# Mutating an antibody against a bacterial cupin barrel

The target is a bacterial cupin superfamily barrel domain protein: MNKHPDSGNLVPGVAHNMTDLVTTQPGAIVSRTLTQTPVGTLTLFAFAEGQALSEHSAPFDAFVQVLAGRAEITIGGEVVSAKAGDLVVMPADIPHAVNAATDMKMLLTMFRTQQPA

The starting binder is an antibody Fv: VH: QVQLQQSGPRLVRPSQTLSLTCAISGDSSPSVFALYSWIRQSPSRGLEWLGRTDLEVKWWNDYAVSVKSRITVNPDTSRNQFTLQLNSVTPEDTALYYCAREELDIIILTSSGFVYWGQGTLVTVSS VL: QSALTQPASVSGSPGQSITISCTGTSSDVKNIYLVNWYQQHPDKAPKVLLYETSKRASGVSSRFSGSKSGNTASLTISGLQAEDQADYHCSSYIKGIGYVFGGGTKLTVL

Modelled complex:
Amino acid sequence: MNKHPDSGNLVPGVAHNMTDLVTTQPGAIVSRTLTQTPVGTLTLFAFAEGQALSEHSAPFDAFVQVLAGRAEITIGGEVVSAKAGDLVVMPADIPHAVNAATDMKMLLTMFRTQQPA
Amino acid sequence: QVQLQQSGPRLVRPSQTLSLTCAISGDSSPSVFALYSWIRQSPSRGLEWLGRTDLEVKWWNDYAVSVKSRITVNPDTSRNQFTLQLNSVTPEDTALYYCAREELDIIILTSSGFVYWGQGTLVTVSS
Amino acid sequence: QSALTQPASVSGSPGQSITISCTGTSSDVKNIYLVNWYQQHPDKAPKVLLYETSKRASGVSSRFSGSKSGNTASLTISGLQAEDQADYHCSSYIKGIGYVFGGGTKLTVL
């Protein structure tokens, strides 16, 4: 039985449908950390249409995989449109924002990765 | 609450290596990643960021371009501390040195700025 | 010589509002996006007031607010109080350079 509290405790060895793990709430952004380790995180988000994560930056690359709906992702002032199945890289130290063009679900992956050669 | 405690010599001769240690203690939130920096302050240069490291990913570093050729910041995860080494110092390196911690909110990836600072160490470089 | 320019000093009377500017002034700092603000009392380490231009750090009074227009960030302190007398520093992370601090602004409260 797959029991998954909002604390991000994902049962190992079981297939999980990511869009089932988080539910869109009207006028809100809901997040659920699936796993957190010293070297990275996986976090699911569900955005109601029109909701946004405001502009910010981080010292590590972040990877957005859109699972459902559409997003407009601003990276360094340039807008990238993304839909289900798309992957967008948000480079380290470049400001970015995420806006939901529709109700939208995404997986955010961050690695505390080594400097490029 | 996180606390940063600095140690190291306060007088260094020109051409030698300035070495400082910052020990980390207290409880931190599981909802953040932490990065650790060295920042110095002098009347002539104001606040200058020197570099930062990640205690969990010890090959990761980020150094100010102005000191990149002379600096090493070494994490020591087993002792929960990190060190500054600044090579080939001159009197221009005389300053009040701080270690500092910034936190990345793991959920929305928001950096908090330098929320925790050590007590400061005045290092004089002279003969 | 700082890539972020702040006025050297500002002053105000208790109860008034003041604004401290922070402007990118070199070719390397033409487009500041995210600015942090720090307060520093004499003989003490800096204390973060604002991060990401306008977000208040935990425990910081709503009298402190921040904004940005073009390549200039602004810290506004409303309802000035005697304990606001301090040095104020802006900072931004510039890819390829690192964190850069402004030269600092001394605020005097009458």
């Amino acid at each position: 039985m797959n029991k998954h509290p909002d604390s991000g405790n994902l049962v190992p060895g079981v297939a999980h449908n990511m869009t089932d793990l988080v539910t869109t709430q009207p006028g809100a952004i809901v997040s659920r950390t699936l796993t957190q380790t010293p070297v990275g995180t996986l976090t699911l988000f569900a955005f109601a249409e029109g909701q946004a994560l405001s502009e910010h930056s981080a010292p590590f690359d972040a990877f957005v995989q859109v699972l459902a709906g559409r997003a407009e992702i601003t990276i360094g002032g340039e807008v990238v449109s993304a839909k289900a199945g798309d992957l967008v890289v948000m480079p380290a130290d470049i400001p970015h924002a995420v806006n939901a063009a529709t109700d939208m679900k995404m997986l955010l992956t961050m690695f505390r990765t080594q400097q490029p050669a | 609450q996180v606390q940063l405690q600095q140690s190291g010599p306060r007088l260094v001769r020109p051409s030698q290596t300035l070495s400082l240690t910052c020990a980390i203690s207290g409880d931190s939130s599981p909802s953040v990643f932490a990065l650790y920096s060295w920042i110095r302050q002098s009347p002539s240069r104001g606040l200058e960021w020197l570099g930062r490291t990640d205690l969990e990913v010890k090959w990761w570093n980020d150094y100010a371009v102005s000191v990149k050729s002379r600096i090493t910041v070494n994490p020591d995860t087993s002792r929960n501390q990190f060190t500054l080494q600044l090579n080939s110092v001159t009197p221009e390196d005389t300053a009040l040195y701080y270690c500092a911690r910034e936190e990345l909110d793991i959920i929305i990836l928001t950096s908090s700025g330098f929320v925790y600072w050590g007590q400061g160490t005045l290092v004089t470089v002279s003969s | 010589q700082s890539a972020l320019t702040q006025p050297a000093s500002v002053s105000g009377s208790p109860g008034q509002s003041i604004t401290i500017s922070c402007t990118g002034t070199s070719s390397d700092v033409k487009n500041i996006y995210l600015v942090n603000w720090y307060q520093q009392h004499p003989d003490k380490a800096p204390k973060v007031l604002l991060y990401e231009t306008s977000k208040r750090a935990s425990g910081v009074s709503s009298r402190f607010s921040g904004s940005k227009s073009g390549n200039t960030a602004s810290l506004t302190i409303s309802g000035l109080q005697a304990e606001d007398q301090a040095d104020y520093h802006c900072s931004s992370y510039i890819k390829g350079i690192g964190y850069v601090f402004g030269g600092g602004t001394k605020l005097t409260v009458l």

Binder residues are marked HC (heavy chain) or LC (light chain), and all others belong to the target. Numbering runs sequentially along each chain. Every structure and binding change here is computed rather than measured.

In the starting model, CDR-H3 lies against a largely hydrophobic target surface that includes Phe45, Pro59, Phe60 and Met110. CDR-H2 forms salt bridges, HC Arg52 with Asp93 and HC Asp54 with Arg112, while the light chain covers His56 and the loop from Ala92 to Pro95. Each trial is compared with the running best, initially this design.

## Trial 1: HC Ile106 to Lys

Q: Does HC Ile106 to Lys weaken or strengthen binding to the target?

A: Neither; predicted binding is steady. Both side chains rest against target Gln36, so this CDR-H3 position seems to tolerate a charge without profiting from it. The starting design stays.

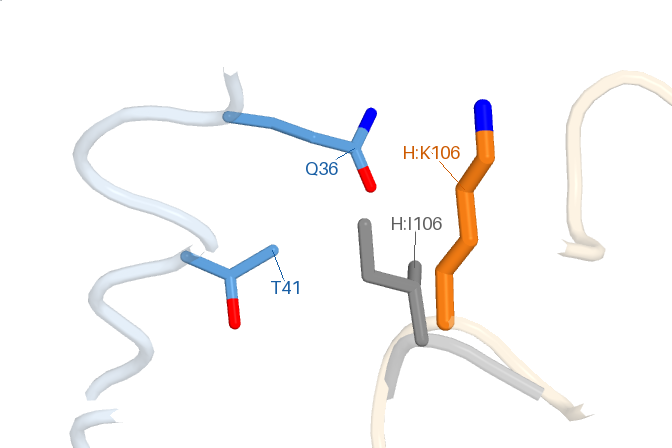
HC Ile106 (gray) to Lys (orange), with target Gln36 and Thr41 in blue. Each close-up shows one of several predicted models, with close polar atoms joined by dashes; the text follows the consensus of the predictions, so the two can differ.

## Trial 2: HC Leu109 to Pro

Q: Does HC Leu109 to Pro make this a better binder?

A: No, it's predicted to be no different. In CDR-H3, proline keeps leucine's contact with target Met110 and trades Leu108 for Ala58. Neighboring HC Ile108 loses its backbone hydrogen bond to His56, apparently at little net cost. The mutation is not kept.

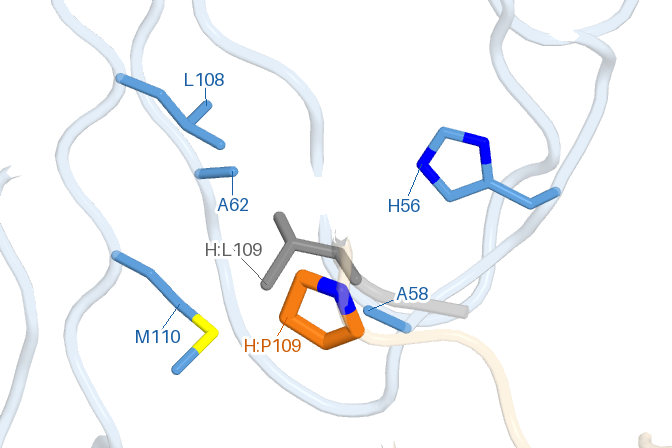
HC Leu109 to Pro, near target His56, Ala58, Leu108 and Met110.

## Trial 3: HC Thr110 to Ser

Q: Might the HC Thr110 to Ser variant be expected to bind more poorly?

A: No; it is expected to bind better. Threonine only grazes target His56, whereas serine settles against it. Dropping a methyl group while keeping the hydroxyl may let this part of CDR-H3 fit more closely. This becomes the running best.

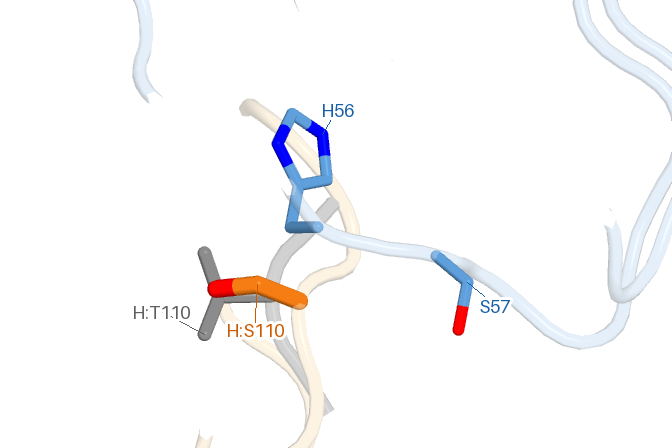
HC Thr110 to Ser, beside target His56 and Ser57.

## Trial 4: HC Phe33 to His and HC Asn61 to Gln

Q: What do HC Phe33 to His and HC Asn61 to Gln do to the interaction?

A: Nothing notable; the modelled interaction holds. In CDR-H1, phenylalanine leans on target Arg112, while histidine hydrogen-bonds to it and touches Pro38. In CDR-H2, glutamine gives up asparagine's faint contact with Gln115. Elsewhere, contacts with Phe45 and Phe60 are lost, so gains and losses may cancel. Neither mutation is kept.

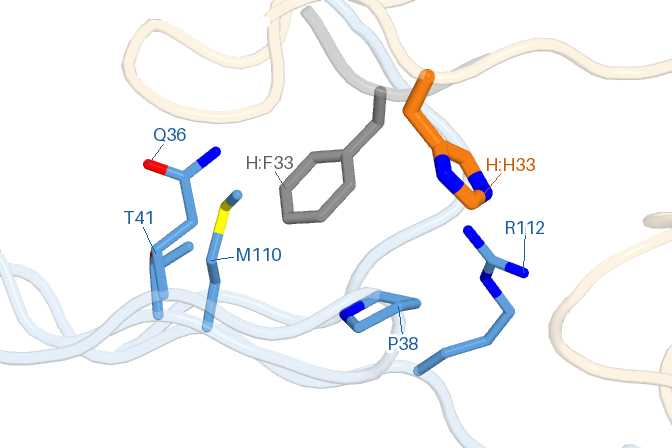
HC Phe33 to His, with target residues including Pro38 and Arg112.

## Trial 5: HC Trp59 to Tyr and HC Ile106 to His

Q: Does HC Trp59 to Tyr with HC Ile106 to His represent an improvement in binding?

A: Yes, a predicted improvement. The mutated side chains don't explain it: tyrosine has less contact with target Gln114 than tryptophan, and histidine only brushes Gln36 and Thr41. The benefit may be indirect, since HC Trp60 and HC Asn61 gain backbone hydrogen bonds to Gln114. Both mutations carry forward, and neither can be credited alone.

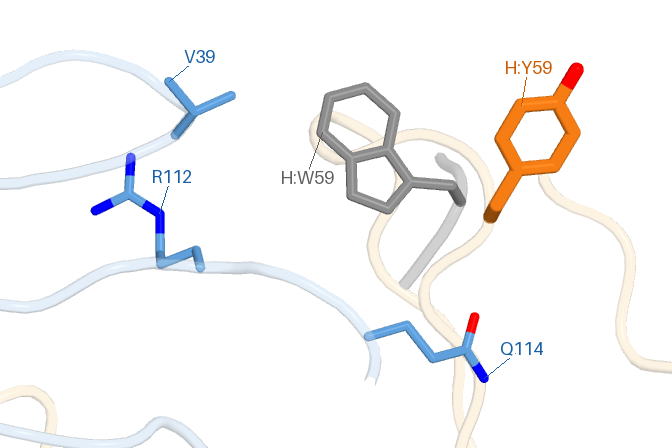
HC Trp59 to Tyr, near target Val39, Arg112 and Gln114.

## Trial 6: HC Phe33 to Ile and HC Ile108 to Asp

Q: With HC Phe33 to Ile and HC Ile108 to Asp, is binding tightened or loosened?

A: Greatly loosened, by the look of the prediction. HC Ile33 keeps target Arg112 but loses Gln36, and the backbone hydrogen bonds to Gln114 disappear. HC Asp108 still meets His56, but puts a carboxylate in a hydrophobic stretch of CDR-H3, where shedding water is probably costly. The pair is dropped.

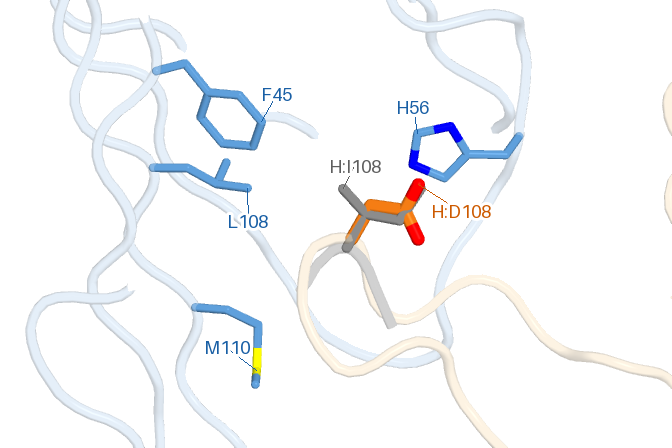
HC Ile108 to Asp, among target Phe45, His56, Leu108 and Met110.

## Trial 7: HC His106 to Phe and HC Ile108 to Asp

Q: Do HC His106 to Phe and HC Ile108 to Asp weaken or strengthen binding?

A: They weaken predicted binding sharply. Phenylalanine sits more fully against target Gln36 and Thr41, while HC position 108 exchanges His56 for nonpolar Leu53. The aspartate is shared with trial 6, making it the likely cause of both large losses, though it is not tested alone. The running best is unchanged.

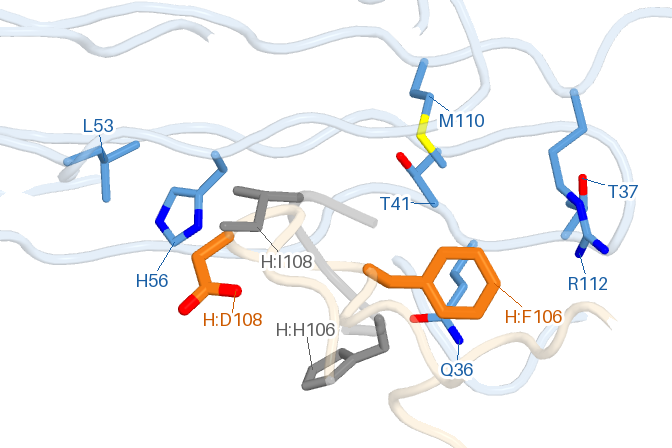
HC Ile108 to Asp and HC His106 to Phe, with target Gln36, Thr41, Leu53 and His56.

## Trial 8: LC Tyr33 to Phe and LC Lys55 to Arg

Q: Do LC Tyr33 to Phe and LC Lys55 to Arg make a better binder?

A: No, computed binding is about the same. The CDR-L1 ring stays against target Glu55, Gly77 and Pro95, but without its hydroxyl it cannot hydrogen-bond to the Gly76 backbone. In CDR-L2, arginine turns a glancing contact with Ser54 into a hydrogen bond, perhaps compensating. Neither is kept.

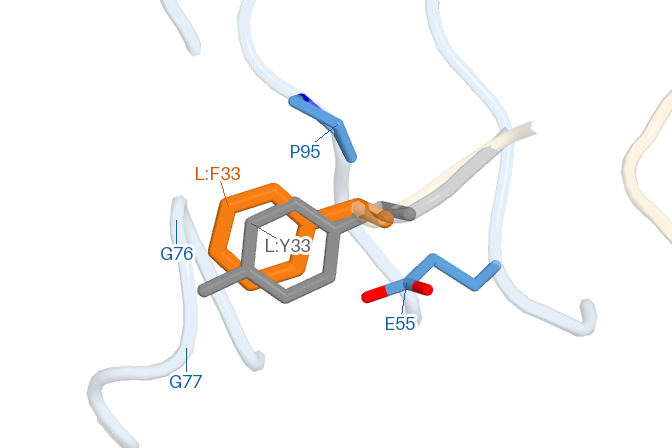
LC Tyr33 to Phe, beside target Glu55, Gly76, Gly77 and Pro95.

## Trial 9: HC His106 to Lys

Q: Might the HC His106 to Lys variant bind more poorly?

A: No; binding is expected to be similar. Lysine engages target Gln36 more closely than histidine and adds a backbone hydrogen bond, while HC Asn61 loses its bond to Gln114. As in trial 1, the position looks permissive. Histidine stays.

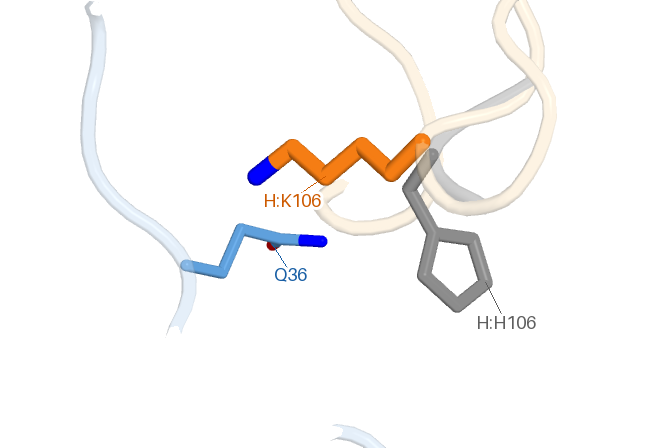
HC His106 to Lys, next to target Gln36.

## Trial 10: HC Trp60 to Gln and HC Asn61 to Ser

Q: What do HC Trp60 to Gln and HC Asn61 to Ser do to the interaction?

A: They loosen the predicted interaction. Glutamine hydrogen-bonds to the backbone of target Arg112 and Thr113 but loses tryptophan's hold on Pro59 and Phe60. Both positions also lose their backbone bonds to Gln114. The new polar contacts seemingly cannot repay these losses, and the pair is dropped.

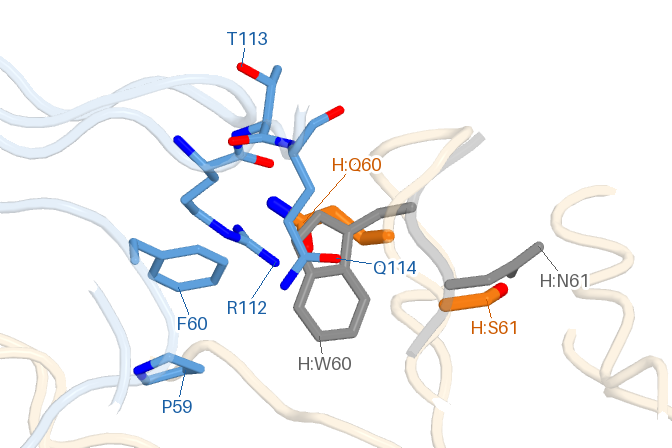
HC Trp60 to Gln and HC Asn61 to Ser, with target Pro59, Phe60, Arg112, Thr113 and Gln114.

## Trial 11: HC Leu109 to Tyr and LC Glu52 to Thr

Q: Does HC Leu109 to Tyr with LC Glu52 to Thr represent an improvement?

A: No; modelled binding is neither better nor worse. Tyrosine keeps leucine's contacts with target Phe60, Met110 and Arg112 and adds Thr41. In CDR-L2, glutamate skims Glu55 and His56, and threonine only Glu55. The added contact brings no net gain, so the running best stands.

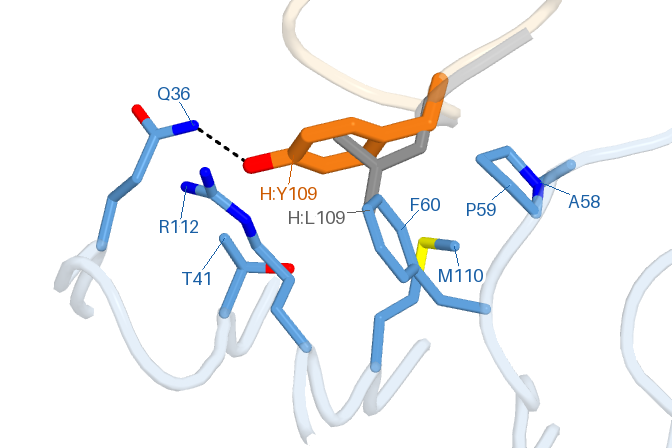
HC Leu109 to Tyr, near target Thr41, Phe60, Met110 and Arg112.

## Trial 12: HC Tyr59 to Trp and HC Leu109 to Gly

Q: With HC Tyr59 to Trp and HC Leu109 to Gly, is binding tightened or loosened?

A: Tightened, going by the prediction. The restored tryptophan lies along target Arg112, Thr113 and Gln114, where tyrosine hardly reaches Gln114. Glycine replaces leucine's firmer contacts with light ones along Ser57 to Phe60 and at Met110. The larger ring may help, as may a more pliable CDR-H3, but their effects can't be separated. Both join the running best.

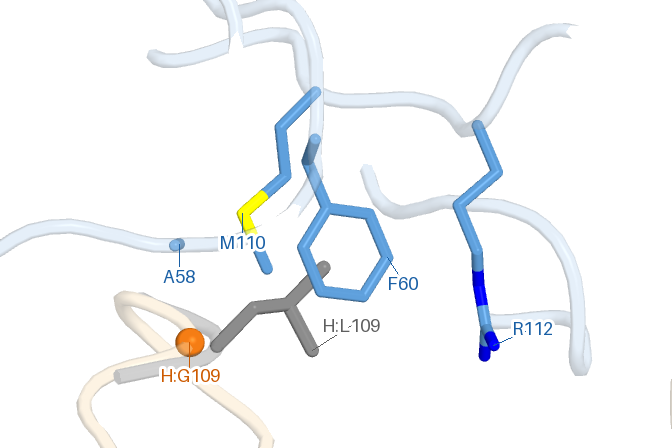
HC Leu109 to Gly, with target Ala58, Phe60, Met110 and Arg112.

## Trial 13: LC Tyr33 to Phe and LC Glu52 to Leu

Q: Do LC Tyr33 to Phe and LC Glu52 to Leu weaken or strengthen binding?

A: They strengthen predicted binding. Phenylalanine again keeps the ring contacts and loses the hydrogen bond to target Gly76. Leucine meets His56 just as glutamate does, so the contacts explain little. Removing a negative charge near target Glu55 could help, although trial 11 also removes it without a gain, so leucine's hydrophobic surface may matter too. The mutations are kept and share the credit.

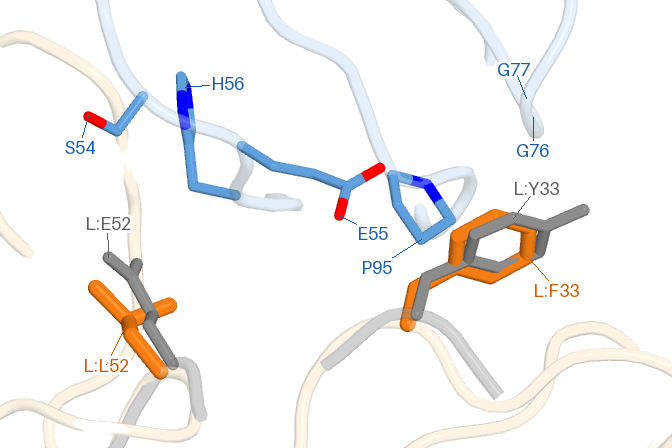
LC Tyr33 to Phe and LC Glu52 to Leu, with target Glu55, His56, Gly76 and Pro95.

## Trial 14: LC Tyr93 to Ala

Q: Does LC Tyr93 to Ala make this a better binder?

A: No, it's predicted to be a far worse one. The CDR-L3 tyrosine rests against target Asp93, whereas alanine has no lasting target contact, and LC Lys95 loses touch with Asp93 as well. The large ring probably supports this edge of the interface. Tyrosine stays.

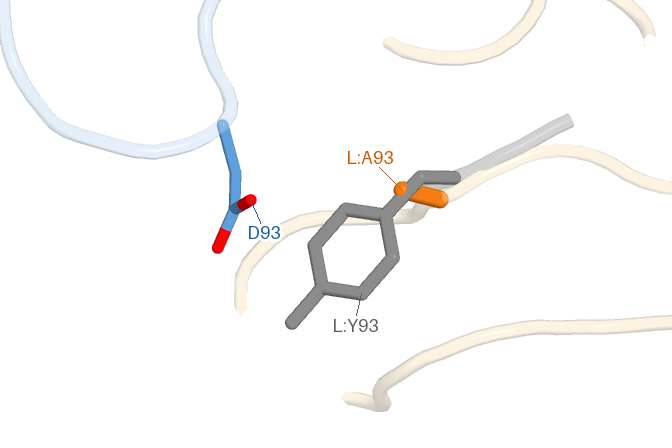
LC Tyr93 to Ala, beside target Asp93.

## The final design

The overall best comes from trial 13: VH: QVQLQQSGPRLVRPSQTLSLTCAISGDSSPSVFALYSWIRQSPSRGLEWLGRTDLEVKWWNDYAVSVKSRITVNPDTSRNQFTLQLNSVTPEDTALYYCAREELDHIIGSSSGFVYWGQGTLVTVSS VL: QSALTQPASVSGSPGQSITISCTGTSSDVKNIFLVNWYQQHPDKAPKVLLYLTSKRASGVSSRFSGSKSGNTASLTISGLQAEDQADYHCSSYIKGIGYVFGGGTKLTVL

It carries HC Ile106 to His, HC Leu109 to Gly, HC Thr110 to Ser, LC Tyr33 to Phe and LC Glu52 to Leu. Its interface is modelled with confidence, and it is predicted to bind far better than the start.

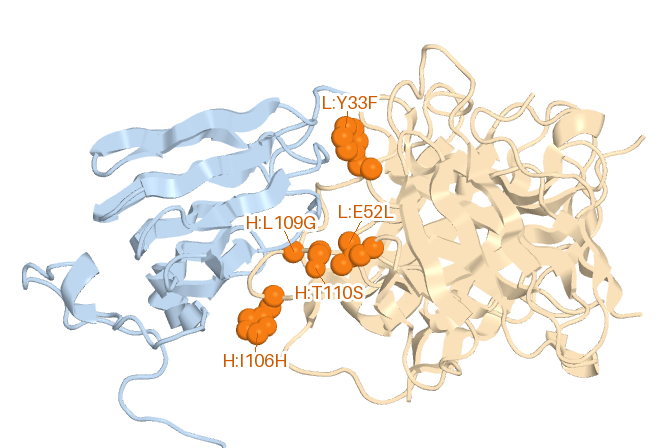
The final complex, with the target pale blue, the binder pale orange and side chains that differ from the start as orange spheres.

## What this target wants from a binder

The predictions most clearly favor tyrosine at LC 93, against target Asp93, and a small serine at HC 110, against His56, since single mutations isolate both. Paired mutations suggest hydrophobic side chains around His56 (HC Ile108 and LC Leu52) and tryptophans at HC 59 and HC 60 along Arg112 to Gln114.

The salt bridges from HC Arg52 and HC Asp54 remain in the final model, as do the nonpolar contacts of HC Leu104 and HC Ile107, though none is tested. An aromatic ring at LC 33 covers target Pro95 with or without a hydroxyl, and HC 106 and HC 109 accept varied side chains.

The predictions argue against aspartate at HC 108, against replacing HC Trp60 and HC Asn61 together with smaller polar residues, and against cutting LC Tyr93 back to alanine.